Nanobody design against a Bacteroidales pyrophosphokinase

The target is 2-amino-4-hydroxy-6-hydroxymethyldihydropteridine pyrophosphokinase from Bacteroidales.

Target sequence: MDTIEIYLGLGTNEGDRQANIDHALAALTQAGIRILTVSDIIETAPWGFEAPQNFLNCALRGQVNADVTPTALLDICKTIERDLGRKENIEFDAEGKRVYHSRPIDIDILIYGQERIDTERLTIPHKQMAERDFVMIPLRQIISEEIKSAFPELFRK

Starting nanobody, numbered sequentially along the chain: QVQLQESGGGLVQAGGSLRLSCAASGSYTPFQFMDWDRQAPGKQRELVATITKSGYAIYADSVKGRFTISRDNAKNTVYLQMNSLKPEDTAVYYCNAKLLNENGQLQFYWGQGTQVTVSS

A model of the two together, with the target as the first chain:
Amino acid sequence: MDTIEIYLGLGTNEGDRQANIDHALAALTQAGIRILTVSDIIETAPWGFEAPQNFLNCALRGQVNADVTPTALLDICKTIERDLGRKENIEFDAEGKRVYHSRPIDIDILIYGQERIDTERLTIPHKQMAERDFVMIPLRQIISEEIKSAFPELFRK
Amino acid sequence: QVQLQESGGGLVQAGGSLRLSCAASGSYTPFQFMDWDRQAPGKQRELVATITKSGYAIYADSVKGRFTISRDNAKNTVYLQMNSLKPEDTAVYYCNAKLLNENGQLQFYWGQGTQVTVSS
């Protein structure tokens, strides 16, 4: 059975953030992703915007069967985000202004084997990831040498 | 070393119920997930249910509404309540525990399995 090494980014800033990550890991496993390694969780304070809590971010390394295409993996990630409570909540503050809420969990495909994809729906490696510490710090903890060598532009040092 | 011991299997008539238990012993890093899997003769092993450290549960479609997974963190034990059993539920049921070690690697531990046989 051929397998493809993948890397996903997880982010959350709402509710019980650790529970959101745990639920995402379990849902990914149920959907057929074999999780091999999970990075440390990093926490960043919100800056310049209204957020109820700090962000938690981590990355994971895993495997899928080769017949799980990049688009199929995207559909899996979107389904899990929706099932874990992605919804638009419309509330009003004391001044009557509309308030928008962030979703409990974001699951981003960072890397899918050694493939490079740039379509309207899907960019792999993930767009702008090399410039984002909340992606790169956790990812550097878990990246395999094989994949790191395939994407030197992401890991210039 | 983590060891898992399943119990509660046996022979039951269709429509009946069984409760499986899986007790973990050994080194006690808290488990990230605990699963029940099953394997029928000549079939591939399939995931039946998963429960997270916080108690969130996920089920395979084939058992939704009939099976309930739960855990007792103090006893490091996971349970599978199986109701409305059908002959196609006949399988060896395996407990599986997944732990993150200090290096973030997800380690897998399996029990020996317990036979569940559902007669018509």
């Amino acid at each position: 059975m051929d397998t493809i090494e993948i890397y996903l980014g997880l982010g959350t800033n709402e509710g019980d953030r650790q529970a959101n990550i745990d639920h995402a890991l379990a849902a990914l496993t149920q959907a057929g992703i074999r999780i091999l390694t999970v990075s440390d969780i990093i926490e960043t304070a919100p800056w310049g915007f209204e957020a109820p809590q700090n962000f938690l971010n981590c990355a994971l390394r895993g495997q899928v069967n080769a017949d799980v295409t990049p688009t199929a993996l995207l559909d899996i990630c979107k389904t899990i985000e929706r099932d874990l409570g992605r919804k638009e909540n419309i509330e009003f503050d004391a001044e009557g202004k509309r308030v928008y809420h962030s979703r409990p969990i974001d699951i981003d495909i960072l890397i899918y084997g050694q493939e490079r994809i740039d379509t309207e729906r899907l960019t792999i490696p993930h767009k702008q990831m090399a410039e984002r510490d909340f992606v790169m710090i956790p990812l550097r903890q878990i990246i395999s040498e094989e994949i790191k060598s395939a994407f030197p532009e992401l890991f210039r040092k | 070393q983590v060891q898992l011991q399943e119990s509660g299997g046996g022979l039951v008539q269709a429509g009946g119920s069984l409760r499986l238990s899986c007790a973990a012993s050994g080194s006690y890093t808290p488990f990230q997930f605990m699963d029940w899997d099953r394997q029928a003769p000549g079939k591939q092993r399939e995931l039946v249910a998963t429960i997270t450290k916080s108690g969130y549960a996920i089920y395979a479609d084939s058992v939704k509404g009939r099976f309930t997974i739960s855990r007792d963190n103090a006893k490091n034990t996971v349970y599978l309540q199986m109701n409305s059993l059908k002959p196609e539920d006949t399988a060896v049921y395996y407990c599986n525990a997944k732990l993150l070690n200090e290096n973030g690697q997800l380690q897998f531990y399996w029990g020996q399995g317990t036979q569940v046989t559902v007669s018509s």

All structures and binding effects here are computed predictions, not measurements.

Round 1 puts asparagine in place of the nanobody's Phe33, a CDR1 residue resting against Leu25, Ala26 and Thr29 on a target helix. The variant ranks far lower than the starting design, which remains the template, and has no reliable docked structure. A small polar amide is probably a poor cover for this largely nonpolar patch.

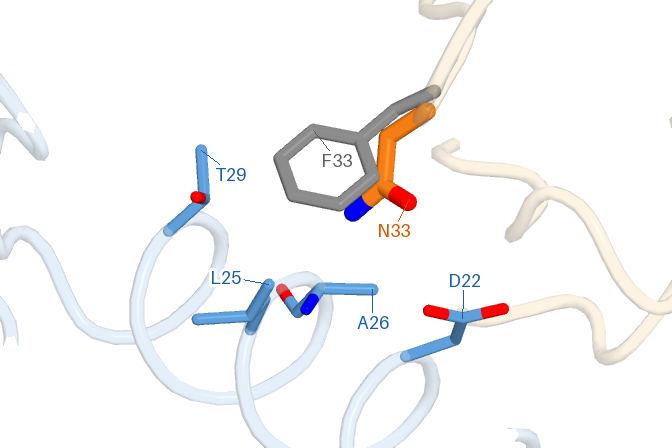
Asparagine (new, orange) in place of Phe33 (old, gray), overlaid on the template's pose, with target Asp22, Leu25, Ala26 and Thr29 in blue. Only one of the repeated predictions is pictured each time, with dashes for its possible hydrogen bonds; the description keeps to bonds found in a majority of the models.

Round 2 tries phenylalanine in place of Thr52 in CDR2, which lies against the target's Asp22 and His23. This is predicted to be very harmful. The complex can no longer be modelled with confidence, perhaps because a large ring cannot fit so close to the helix.

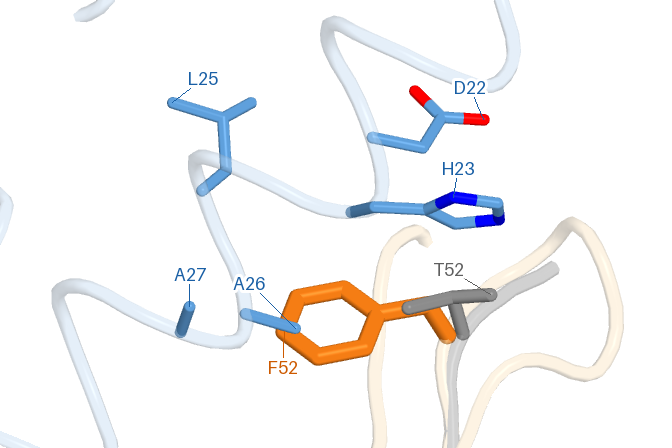
Phenylalanine in place of Thr52, overlaid on the template's pose near target Asp22, His23 and Ala26.

Round 3 combines tyrosine in place of Phe33 with two CDR3 swaps, isoleucine in place of Lys98 and tyrosine in place of Gln105. Phe33 covers the helical patch, while Lys98 only grazes target Thr29, and Gln105 grazes Leu36 and Thr37. The combination ranks far lower. No dependable pose emerges, and although burying a hydroxyl at position 33 could be costly, any of the three might be responsible.

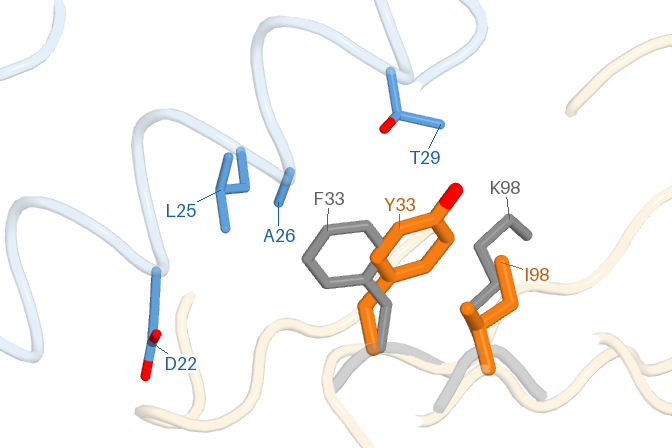
Tyrosine in place of Phe33 and isoleucine in place of Lys98, overlaid on the template's pose near target Leu25, Ala26 and Thr29.

Round 4 places isoleucine in place of Phe33, over the target's Leu25, Ala26 and Thr29. The swap is predicted to be very harmful and leaves the binding mode uncertain. Hydrophobicity alone seems insufficient here, and isoleucine's branch next to the backbone may be the wrong shape.

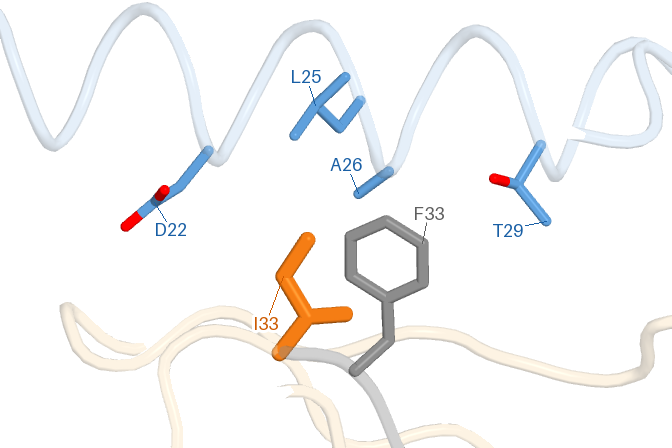
Isoleucine in place of Phe33, with target Leu25, Ala26 and Thr29.

Round 5 has threonine in place of Leu106 in CDR3. The leucine leans on Ile35 of a target strand and forms a backbone-to-backbone hydrogen bond with Leu36. The result ranks far below the template, without a trustworthy pose. Threonine could in principle keep the backbone bond, so the likelier problem is a side chain too short and polar to cover Ile35.

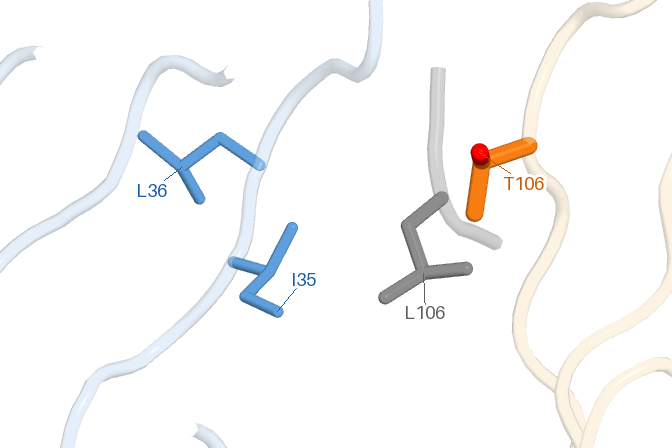
Threonine in place of Leu106, overlaid on the template's pose beside target Ile35 and Leu36.

Round 6 brings together proline in place of Tyr56, serine in place of Asn103 and threonine in place of Leu106. Tyr56, in CDR2, contacts the target's His23 and Leu84, Asn103 brushes Thr37, and Leu106 lies on the strand. The set is predicted to be very harmful, and no convincing complex forms. The threonine did as much on its own, so little can be learned about the other two.

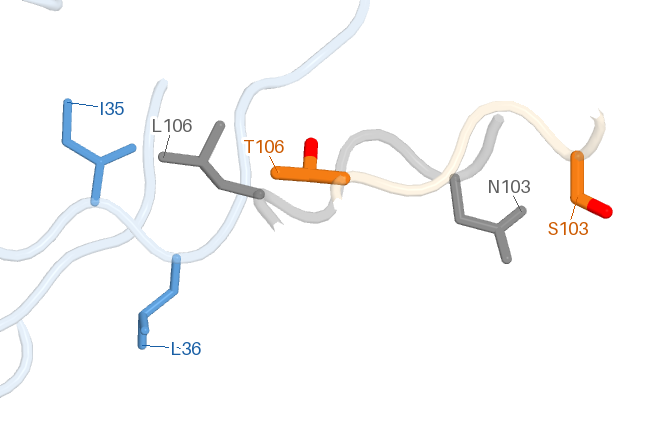
Threonine in place of Leu106 and serine in place of Asn103, overlaid on the template's pose near target Ile35 and Leu36.

Round 7 changes CDR2, with serine in place of Thr52, lysine in place of Ser54 and phenylalanine in place of Tyr56. All three original residues touch the target's His23, Ser54 through a hydrogen bond; Thr52 also meets Asp22, and Tyr56 meets Leu84. This design ranks far lower and cannot be placed reliably. Altering three neighbors of one histidine may disturb the local fit, but their effects cannot be separated.

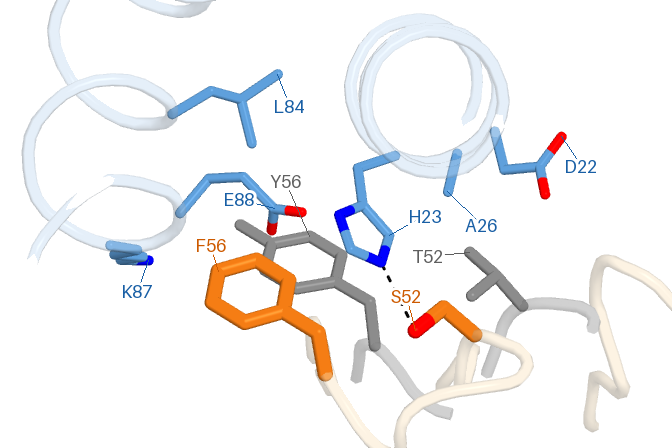
Phenylalanine in place of Tyr56 and serine in place of Thr52, with target Asp22, His23 and Leu84.

Round 8 pairs leucine in place of Phe33 with valine in place of Ile58. Both original residues touch the target's Ala26, and Ile58, in CDR2, also covers Ala27 and Gln30. The pair is predicted to be very harmful, so the starting design is still the template. The pose is uncertain; shrinking two side chains at once may leave this helix too loosely covered.

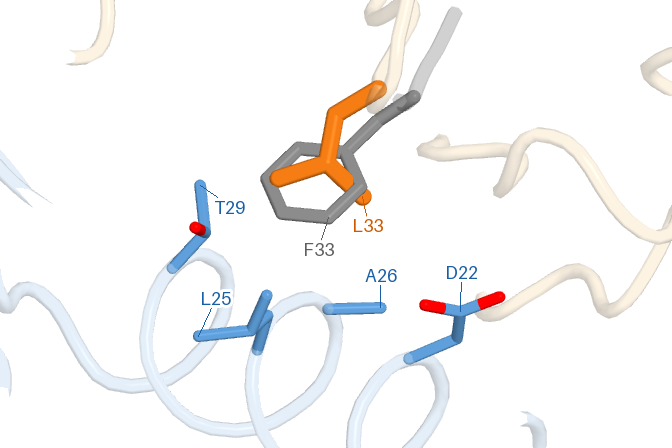
Leucine in place of Phe33, with target Leu25, Ala26 and Thr29.

Round 9 uses glutamate in place of Gln105 and methionine in place of Leu106. The glutamine skims the target's Leu36 and Thr37, while the leucine contacts Ile35 and bonds to the Leu36 backbone. The variant ranks far higher and becomes the template. Met106 keeps the backbone bond and now lies against both Ile35 and Leu36, whereas Glu105 stays peripheral. Elsewhere, nanobody Phe108 gains contact with target Arg34, and Thr52 and Ser54 lose their packing and hydrogen bond, respectively, with His23. Methionine's long, flexible chain may seat CDR3 better on the strand, though neither swap is tested alone.

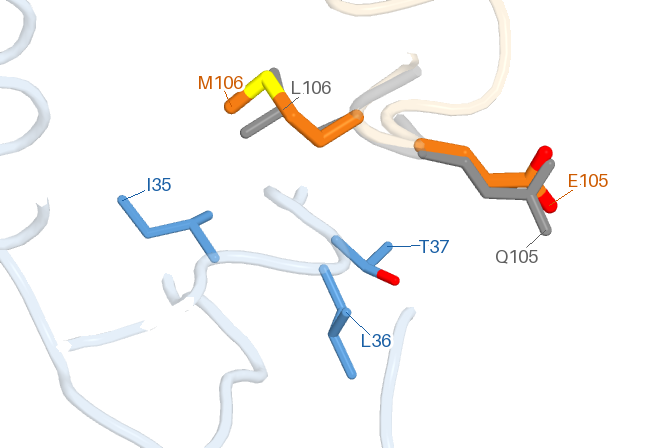
Methionine in place of Leu106 and glutamate in place of Gln105, with target Ile35, Leu36 and Thr37.

Round 10 introduces isoleucine in place of Tyr56, which in this template contacts target His23, and alanine in place of Leu100, the CDR3 residue against target Val38. Together they are predicted to be very harmful. No credible pose is found, plausibly because side-chain surface is removed from two separate parts of the interface.

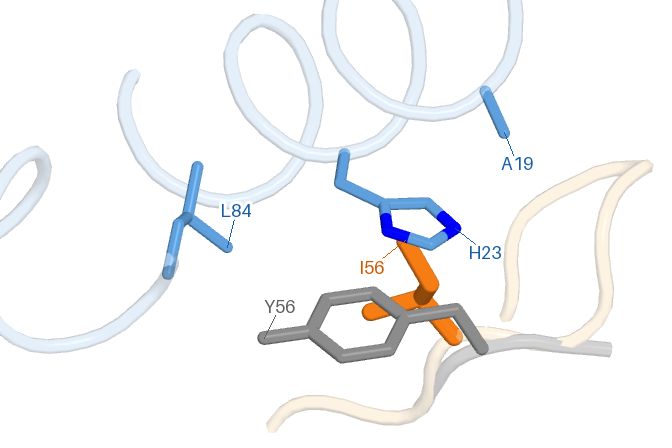
Isoleucine in place of Tyr56, overlaid on the template's pose near target Ala19, His23 and Leu84.

Round 11 tests leucine in place of Ile58, over the target's Ala26, Ala27 and Gln30. It is predicted to be harmless, ranking about level with the template, and is not carried forward. Leucine touches the same three residues, suggesting that this spot accepts either aliphatic shape.

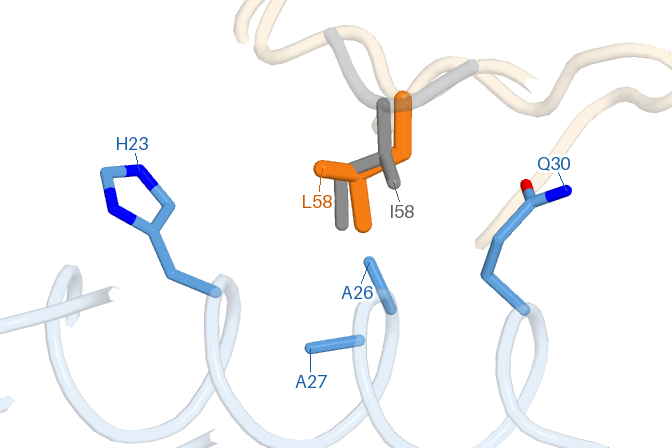
Leucine in place of Ile58, with target Ala26, Ala27 and Gln30.

Round 12 makes one swap, leucine in place of Phe33, whose ring now contacts target Leu25 and Ala26. It ranks far higher and joins the template. Leu33 sits against Ala26 and Thr29, while the nanobody's Gln32 gains contact with Leu25 and its Thr50 with Ala26. A smaller nonpolar side chain, branched farther out than isoleucine, may let its neighbors settle onto the helix. Round 8 included the same swap, but alongside Val58 and without Glu105 and Met106, so context appears to matter.

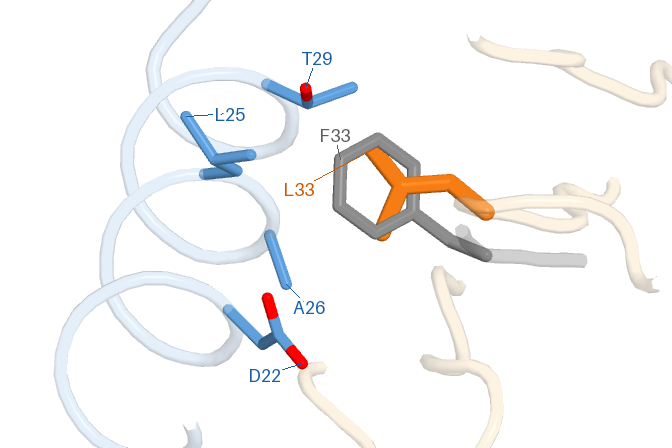
Leucine in place of Phe33, with target Asp22, Leu25, Ala26 and Thr29.

Round 13 combines arginine in place of Ser54, phenylalanine in place of Tyr56 and glutamine in place of Glu105. Ser54 is only marginally in contact with target His23, Tyr56 rests on His23 and Leu84, and Glu105 skims Leu36 and Thr37. The design ranks far lower and lacks a dependable pose. As in round 7, a long basic residue at 54 accompanies the loss of the Tyr56 hydroxyl. Either could be at fault, as could removing the charge at 105.

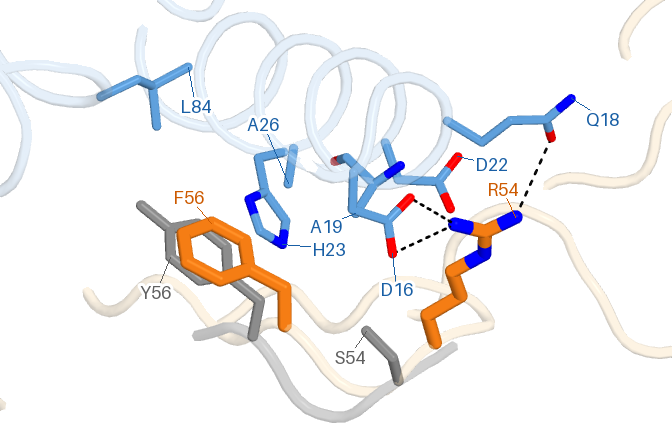
Phenylalanine in place of Tyr56 and arginine in place of Ser54, with target Asp22, His23 and Leu84.

Round 14 puts aspartate in place of Leu33, which contacts the target's Ala26 and Thr29. The prediction is that this is very harmful. Asp33 hardly reaches Ala26, nanobody Thr50 loses its contact there, and framework Leu47 loses a backbone hydrogen bond to target Gln30, although Ser54 regains its bond to His23. A carboxylate probably gives up water here with little in return, consistent with the result for asparagine.

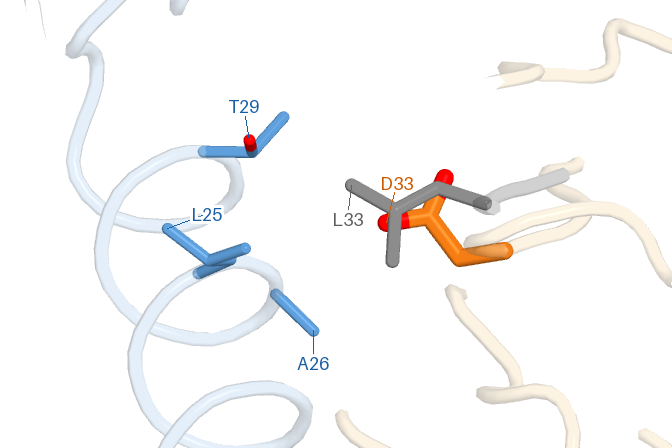
Aspartate in place of Leu33, with target Leu25, Ala26 and Thr29.

Round 15 has valine in place of Ile58, arginine in place of Gly104 and tyrosine in place of Phe108. Ile58 covers target Ala26, Ala27 and Gln30; in CDR3, Gly104 bonds backbone to backbone with Val38, and Phe108 lies against Arg34. The set is predicted to be helpful and is kept. Arg104 retains the backbone bond, contacts Ser39 and Gln141, forms a salt bridge with Asp40 and hydrogen-bonds to Gln141. Tyr108 stays on Arg34 and adds both packing against Ile35 and a hydrogen bond to its backbone. Val58 gives up Ala27, Leu33 trades Thr29 for Leu25, and Thr52 gains contact with Asp22. The added polar contacts plausibly explain the gain, but no single swap can be credited.

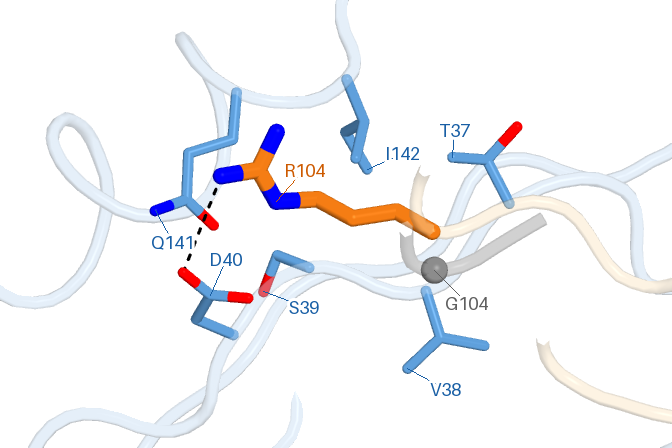
Arginine in place of Gly104, with target Val38, Ser39, Asp40 and Gln141.

The round 15 design is the best overall, ranking far higher than the start, with a confidently predicted interface. It carries Leu33, Val58, Arg104, Glu105, Met106 and Tyr108.

Final sequence: QVQLQESGGGLVQAGGSLRLSCAASGSYTPFQLMDWDRQAPGKQRELVATITKSGYAVYADSVKGRFTISRDNAKNTVYLQMNSLKPEDTAVYYCNAKLLNENREMQYYWGQGTQVTVSS

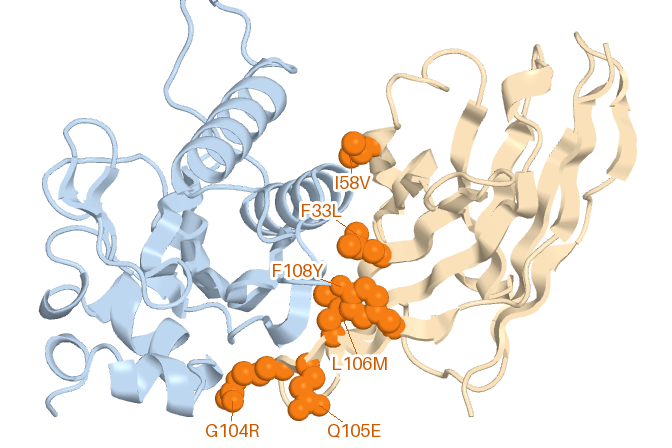
The whole final complex, with the target pale blue, the nanobody pale orange and side chains that differ from the start as orange spheres.

The predictions favor a binder that covers two parts of this target. On the helix from Asp22 to Gln30, they favor leucine at nanobody position 33, at least with Glu105 and Met106 present, and an aliphatic residue at 58. Around these, the nanobody's Gln32 hydrogen-bonds to Asp22, Leu47 and Thr50 bond to Gln30, and Tyr56 spans His23 and Leu84. Along the target's strand from Arg34 to Val38, they favor backbone pairing through positions 104 and 106, with long nonpolar side chains at 100 and 106. Arginine at 104, reaching target Asp40 and Gln141, and tyrosine at 108, bonding to Ile35, are favored as part of a combination.

The swaps predicted to be worth avoiding are asparagine, aspartate or isoleucine at 33, phenylalanine at 52 and threonine at 106. Replacing Ser54, Tyr56 or Leu100 also calls for caution, though those changes rank lower only in combinations and are never tested alone.